Mutating a minibinder against UPF0250 protein Q7C_1169

The binder covers a surface of UPF0250 protein Q7C_1169 made mostly of beta strands, bordered by loops and part of a helix. Tyrosine, methionine and leucine side chains lie there among positively charged lysines and arginine.

Target sequence: MTTPEQPDTLLEFPCQYPVKVMGESHADFSDLVVKIIRRHADDVSDNAVRTRQSSGGKYSSVTVTITATSKAQLDAIYQDLTAEPRVKYAL

Starting binder, 80 residues: QRVTLDEFWRRIRRAEREGARRSPGFSSQAFRQVLRQIADEVLDQPTVDVAALRRRFRRIRRGASPAQRLAIRYLLEDFR

Backbone model:
Amino acid sequence: MTTPEQPDTLLEFPCQYPVKVMGESHADFSDLVVKIIRRHADDVSDNAVRTRQSSGGKYSSVTVTITATSKAQLDAIYQDLTAEPRVKYAL
Amino acid sequence: QRVTLDEFWRRIRRAEREGARRSPGFSSQAFRQVLRQIADEVLDQPTVDVAALRRRFRRIRRGASPAQRLAIRYLLEDFR
Repeated sequence: MTTPEQPDTLLEFPCQYPVKVMGESHADFSDLVVKIIRRHADDVSDNAVRTRQSSGGKYSSVTVTITATSKAQLDAIYQDLTAEPRVKYAL
Repeated sequence: QRVTLDEFWRRIRRAEREGARRSPGFSSQAFRQVLRQIADEVLDQPTVDVAALRRRFRRIRRGASPAQRLAIRYLLEDFR
């Protein structure tokens, strides 16, 4: 039934899902991202958050790995991230 | 041609909005999956070389699903 190679848009829930968020570097950017994601994902541990800066330091990438439970949960997370003015893009 | 990271993300957002507006089959998840393949390397540079970006998108397209190929069409259109 399930093939060894899944199409790139199919997710089986629950799954570990890395939400990657790009924005300008500020000291509180990762806290802002985690706050938004926690509206919809209760179990975000400190170990689940990784921050990376661009060369030159102007932009940061925050990756928050969550246990995704549904497409609706992910859609809600991306809607809230996209609505945040400090977020340049959410992947 | 090179664009700033601000311009890059602006064009990415525009490509996504155009795809969603123009194509009923447009998938934001597929669009994000394509971008995940280049996001870290884009972030590592102060500007983005448009020709190199387009070559990267064309390479990704070779193995892409139909939904990803549609996303790449809008990306290539916006980065002309």

The binder meets this surface with its first two helices. Each mutant is built on the running best, initially the starting design, and compared with it. All structures and binding effects here are computed and would need confirming by experiment.

The Phe31Val mutant's predicted affinity sinks below the running best. Phe31, in binder helix 2, rests against target Tyr89, which the shorter valine hardly reaches. Binder Leu43 also loses target Ser54. A large ring may fill this space better.

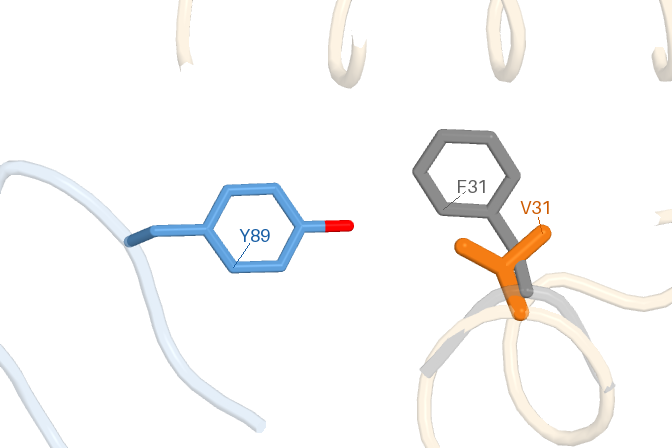
Phe31Val beside target Tyr89, with the old side chain gray, the new one orange and the target residue blue. The close-ups each come from a single predicted structure, whose polar contacts are dashed; a bond that most other predictions lack is treated as absent in the text.

After Glu16Asn, modelled binding remains comparable. Glu16, in binder helix 1, hydrogen-bonds to target Tyr89, whereas asparagine only grazes it. That bond appears dispensable, but the mutation offers no advantage and is not kept.

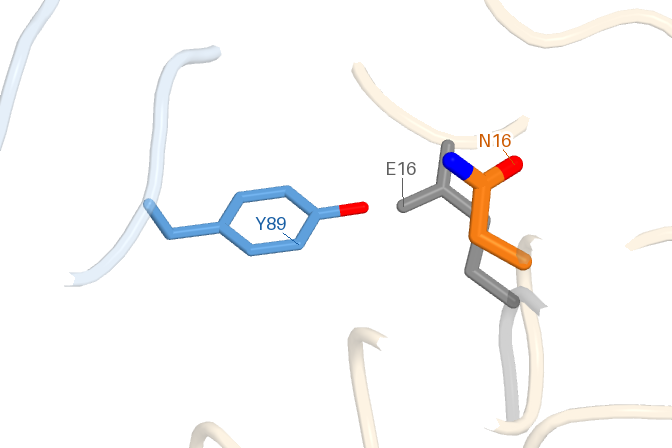
Glu16Asn beside target Tyr89.

Judged against the running best, Gln29Arg confers no clear change in predicted binding. In helix 2, glutamine skims target Thr9 and Leu11, while arginine settles against Leu11. Elsewhere, binder Asp6 loses its salt bridge to target Lys58, perhaps offsetting the gain. Glutamine stays.

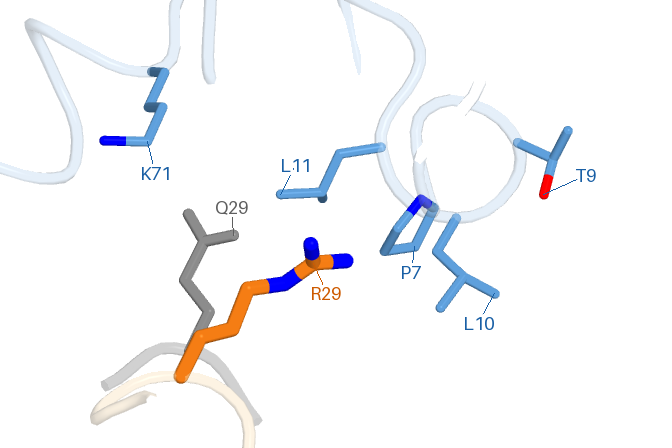
Gln29Arg with target Pro7, Thr9, Leu10, Leu11 and Lys71.

With Asp40Tyr+Asp44Glu, computed binding comes out weaker. Binder Asp40, in helix 2, forms salt bridges with target Lys20 and Arg52; tyrosine merely leans on Lys20. Glutamate at 44 preserves that position's bridge to Arg52 but loses a backbone hydrogen bond to target Ser55. Removing a negative charge from this basic patch is a plausible cause, though the two mutations are not tested separately.

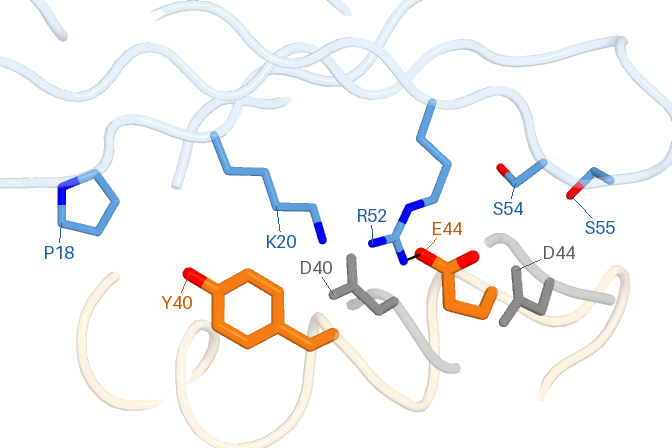
Asp40Tyr+Asp44Glu with target Pro18, Lys20, Arg52, Ser54 and Ser55.

The Leu43Phe mutant's affinity is estimated to be higher than that of the running best. Near the end of helix 2, leucine touches target Met22, Ser54 and Tyr59. Phenylalanine retains these and adds target Arg52, Gln53, Ser60 and Ser61. The broad, flat ring seems to cover strand surface that leucine leaves open. Leu43Phe is carried forward.

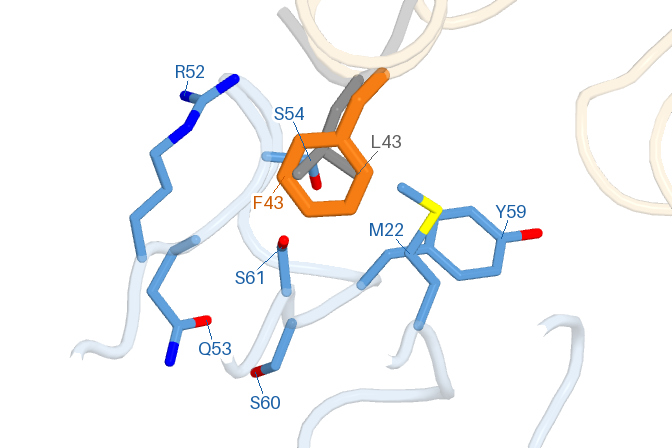
Leu43Phe with target Met22, Arg52, Gln53, Ser54, Tyr59, Ser60 and Ser61.

For Arg13Asp+Ala67Lys, the prediction flags a loss of affinity. Binder Arg13, in helix 1, hydrogen-bonds to the backbone of target Lys88. Aspartate retains a contact with target Tyr89 but cannot donate that bond, and binder Asp6 loses its salt bridge to Lys88. In helix 4, position 67 only trades a faint contact with target Asp8 for one with Gln6. The contacts point toward position 13 without isolating it.

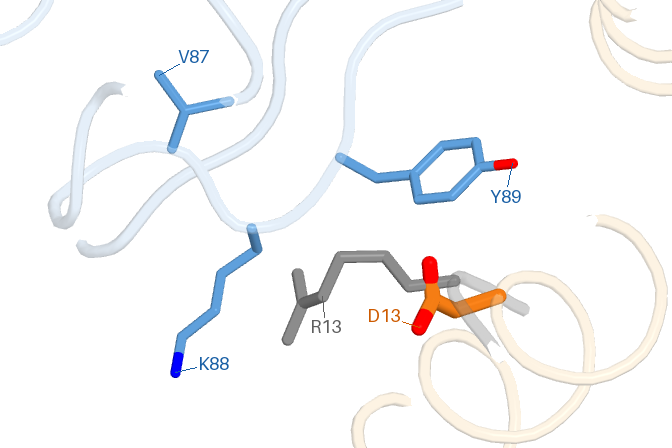
Arg13Asp with target Val87, Lys88 and Tyr89.

The Arg13Asp+Leu35Thr mutant's expected affinity falls far below the running best. The bonds to target Lys88 disappear again, and binder Trp9 also parts from it. In helix 2, Leu35 lies against target Tyr89, while the smaller, polar threonine just brushes target Leu91. With aspartate now scarcely reaching Tyr89, both helices seem to loosen around the same ring.

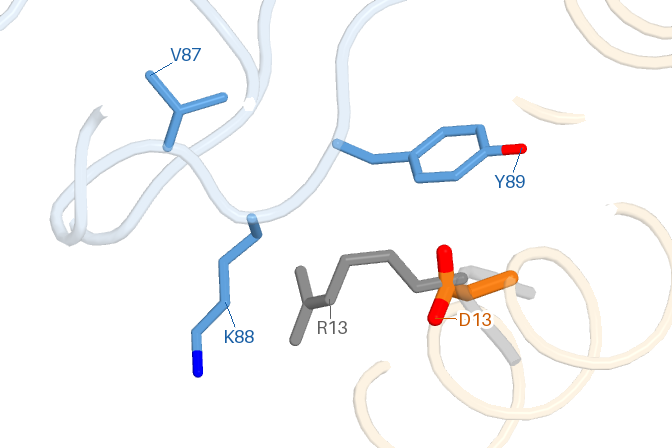
Arg13Asp beside target Val87, Lys88 and Tyr89.

After Glu16Ile+Phe31Arg, modelled binding deteriorates sharply. Isoleucine gives up the hydrogen bond to target Tyr89 and finds no stable partner. Arginine swaps a now marginal contact with Tyr89 for one with target Ala90, while binder Asp6 and Trp9 lose target Lys88. Since Glu16Asn sheds the same hydrogen bond harmlessly, a charge at 31 may be the larger problem, though isoleucine could contribute.

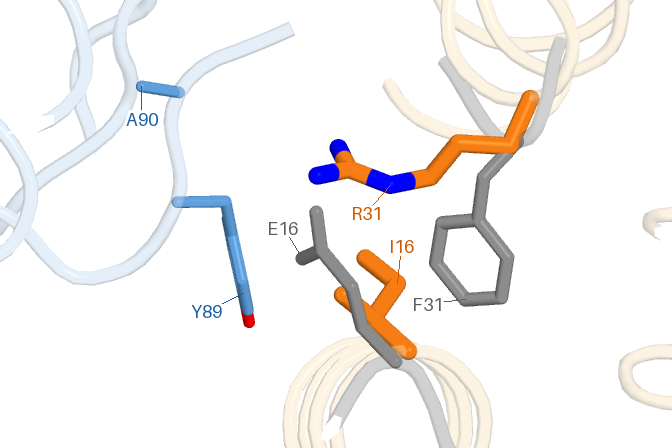
Glu16Ile+Phe31Arg with target Tyr89 and Ala90.

Judged against the running best, Arg32Leu confers greatly diminished predicted binding. This helix 2 arginine lies along target Tyr78 and Leu91. Leucine keeps Leu91 and picks up target Pro4 and Tyr89, but leaves Tyr78, which also loses its hydrogen bond from binder Arg36. Arginine's reach toward the target helix may matter more than added hydrophobic contact.

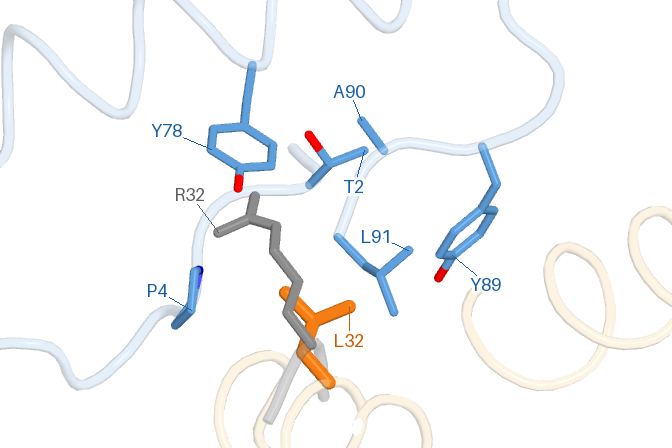
Arg32Leu with target Thr2, Pro4, Tyr78, Tyr89, Ala90 and Leu91.

With Arg2Thr, computed binding comes out about equal. Neither side chain, in the binder's opening loop, makes lasting contact with the target, so little effect is unsurprising. The mutation is not kept.

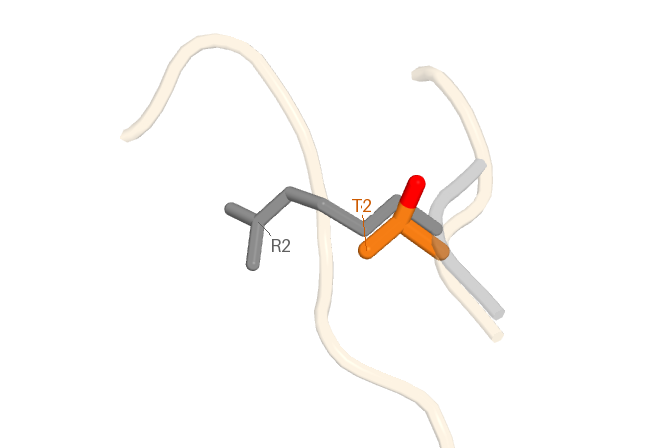
Arg2Thr, with no target residue near enough to draw.

The Ser28Ala+Leu35Ile mutant's affinity is estimated to be close to that of the running best. At helix 2 position 28, neither residue engages the target. At 35, isoleucine shifts the contact from target Tyr89 to Leu91, apparently an even hydrophobic exchange. Neither mutation is retained.

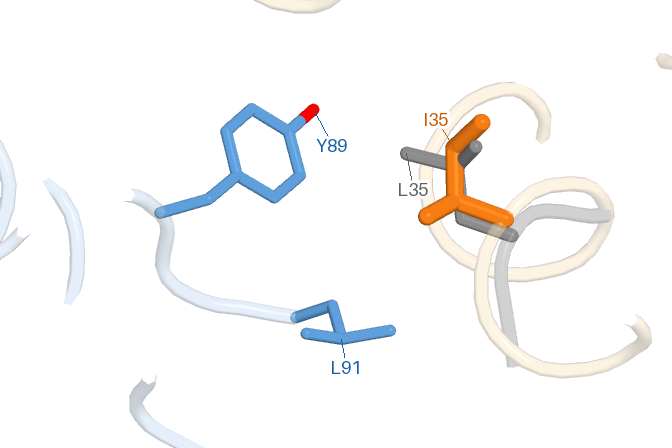
Leu35Ile with target Tyr89 and Leu91.

For Phe31Tyr, the prediction flags a gain in affinity. Both rings only graze target Tyr89. Elsewhere, binder Leu35 gains target Leu91, while binder Trp9 loses Tyr89. Tyrosine keeps the aromatic bulk and adds a hydroxyl, but the contacts do not clearly explain the gain. Phe31Tyr joins Leu43Phe in the running best.

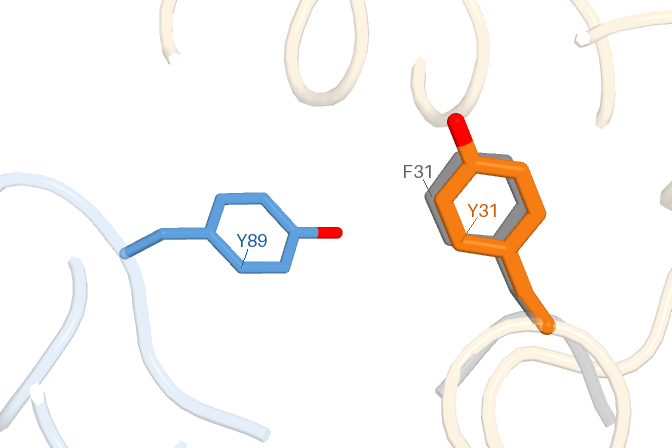
Phe31Tyr beside target Tyr89.

The Gln29Phe mutant's predicted affinity stays level with the running best. By now the binder's glutamine already sits against target Thr9 and Leu11, and phenylalanine covers the same pair without adding a partner. The running best is unchanged.

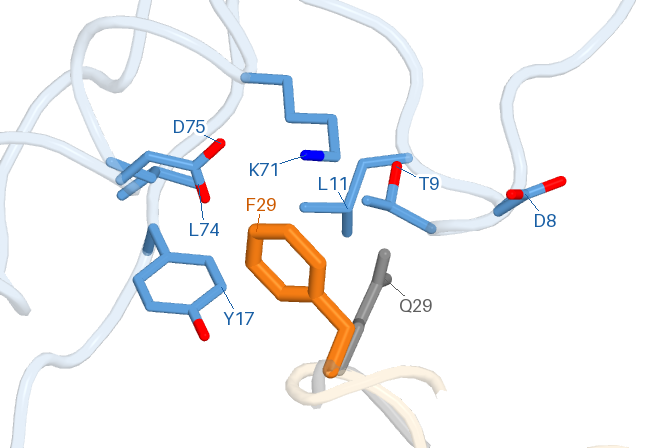
Gln29Phe with target residues including Thr9, Leu11 and Tyr17.

After Ile12Asp, modelled binding remains comparable. In helix 1, aspartate keeps isoleucine's contact with target Tyr89 and adds a hydrogen bond to it, while binder Glu16 loses its own. One acid may simply replace another as the tyrosine's partner. Isoleucine stays.

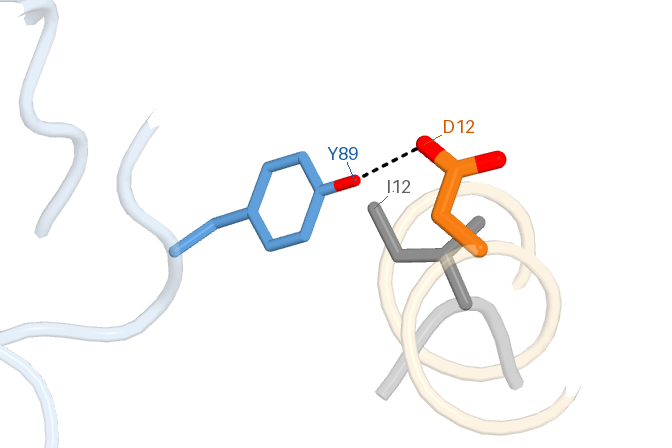
Ile12Asp beside target Tyr89.

Judged against the running best, Gln29Phe+Gln45Met confers improved predicted binding. Here phenylalanine reaches target Tyr17 as well as Thr9 and Leu11. In the loop after helix 2, methionine lightly touches target Ser55, where glutamine has no regular partner. Binder Trp9 also gains target Tyr59 and Tyr89, although hydrogen bonds to target Tyr17 and Tyr59 are lost. Because Gln29Phe alone is neutral, the gain seems to need Met45, by itself or together with the ring. Both are carried forward.

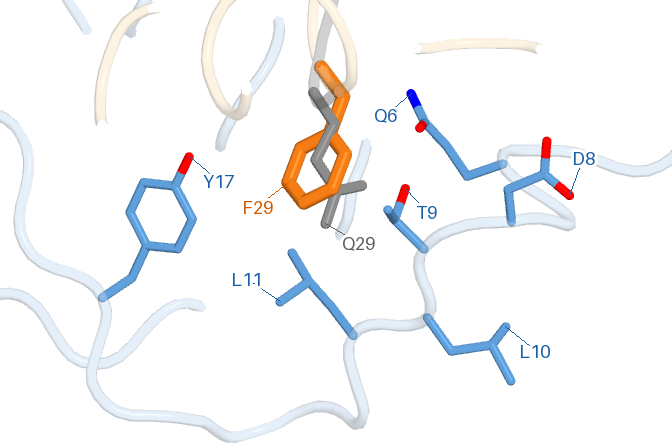
Gln29Phe with target Gln6, Asp8, Thr9, Leu10, Leu11 and Tyr17.

With Leu35Lys+Asp44Leu, computed binding comes out far weaker. Beforehand, binder Leu35 nestles against target Tyr89 and Leu91, and binder Asp44 pairs with target Arg52. The mutant cannot be placed reliably on the target, so its contacts are unknown. Putting a charge on a hydrophobic patch and removing a salt bridge could each be costly.

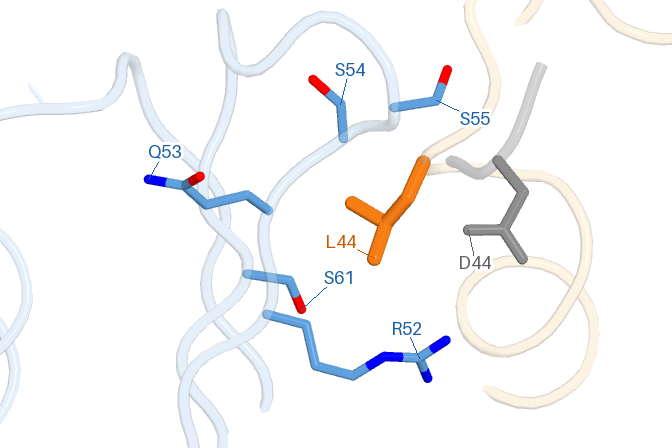
Asp44Leu with target Arg52, Gln53, Ser54, Ser55 and Ser61.

The best design overall carries Gln29Phe+Phe31Tyr+Leu43Phe+Gln45Met. It is predicted to bind far better than the start, and its interface is modelled with confidence.

Final sequence: QRVTLDEFWRRIRRAEREGARRSPGFSSFAYRQVLRQIADEVFDMPTVDVAALRRRFRRIRRGASPAQRLAIRYLLEDFR

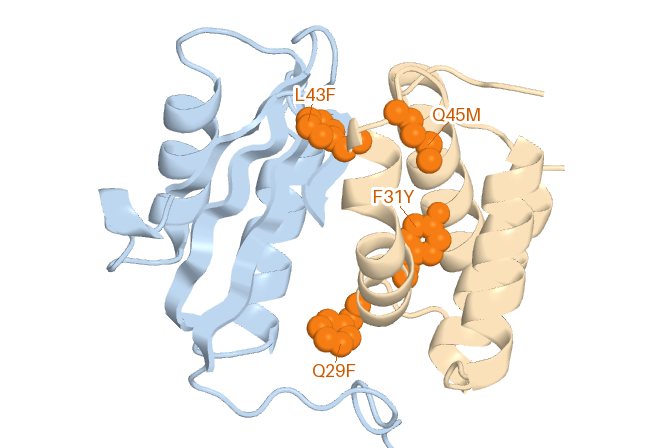
The final complex, with the target pale blue, the binder pale orange and the mutated side chains as orange spheres.

On this target, the predictions favor a hydrophobic core flanked by well-placed charges. Binder Trp9, Ile12 and Leu35 gather around target Tyr89, with Leu35 also covering target Leu91. The clearest structural gain is phenylalanine at binder position 43, spread across the strands near target Met22 and Tyr59. Tyrosine is preferred at 31, as is phenylalanine at 29 when accompanied by methionine at 45. Around the core, the favored binder has arginine at 13 to bond with the target backbone, arginines at 32 and 36 to reach target Tyr78, and acids at 40 and 44 facing the patch formed by target Lys20 and Arg52.

The predictions tolerate some change at binder positions 2, 12, 16 and 28. They argue against shrinking the ring at 31 or replacing Arg32 with leucine. On the less direct evidence of paired mutations, they also disfavor an acid at 13, arginine at 31, a polar or charged residue at 35, and removing the negative charge at 40 or 44.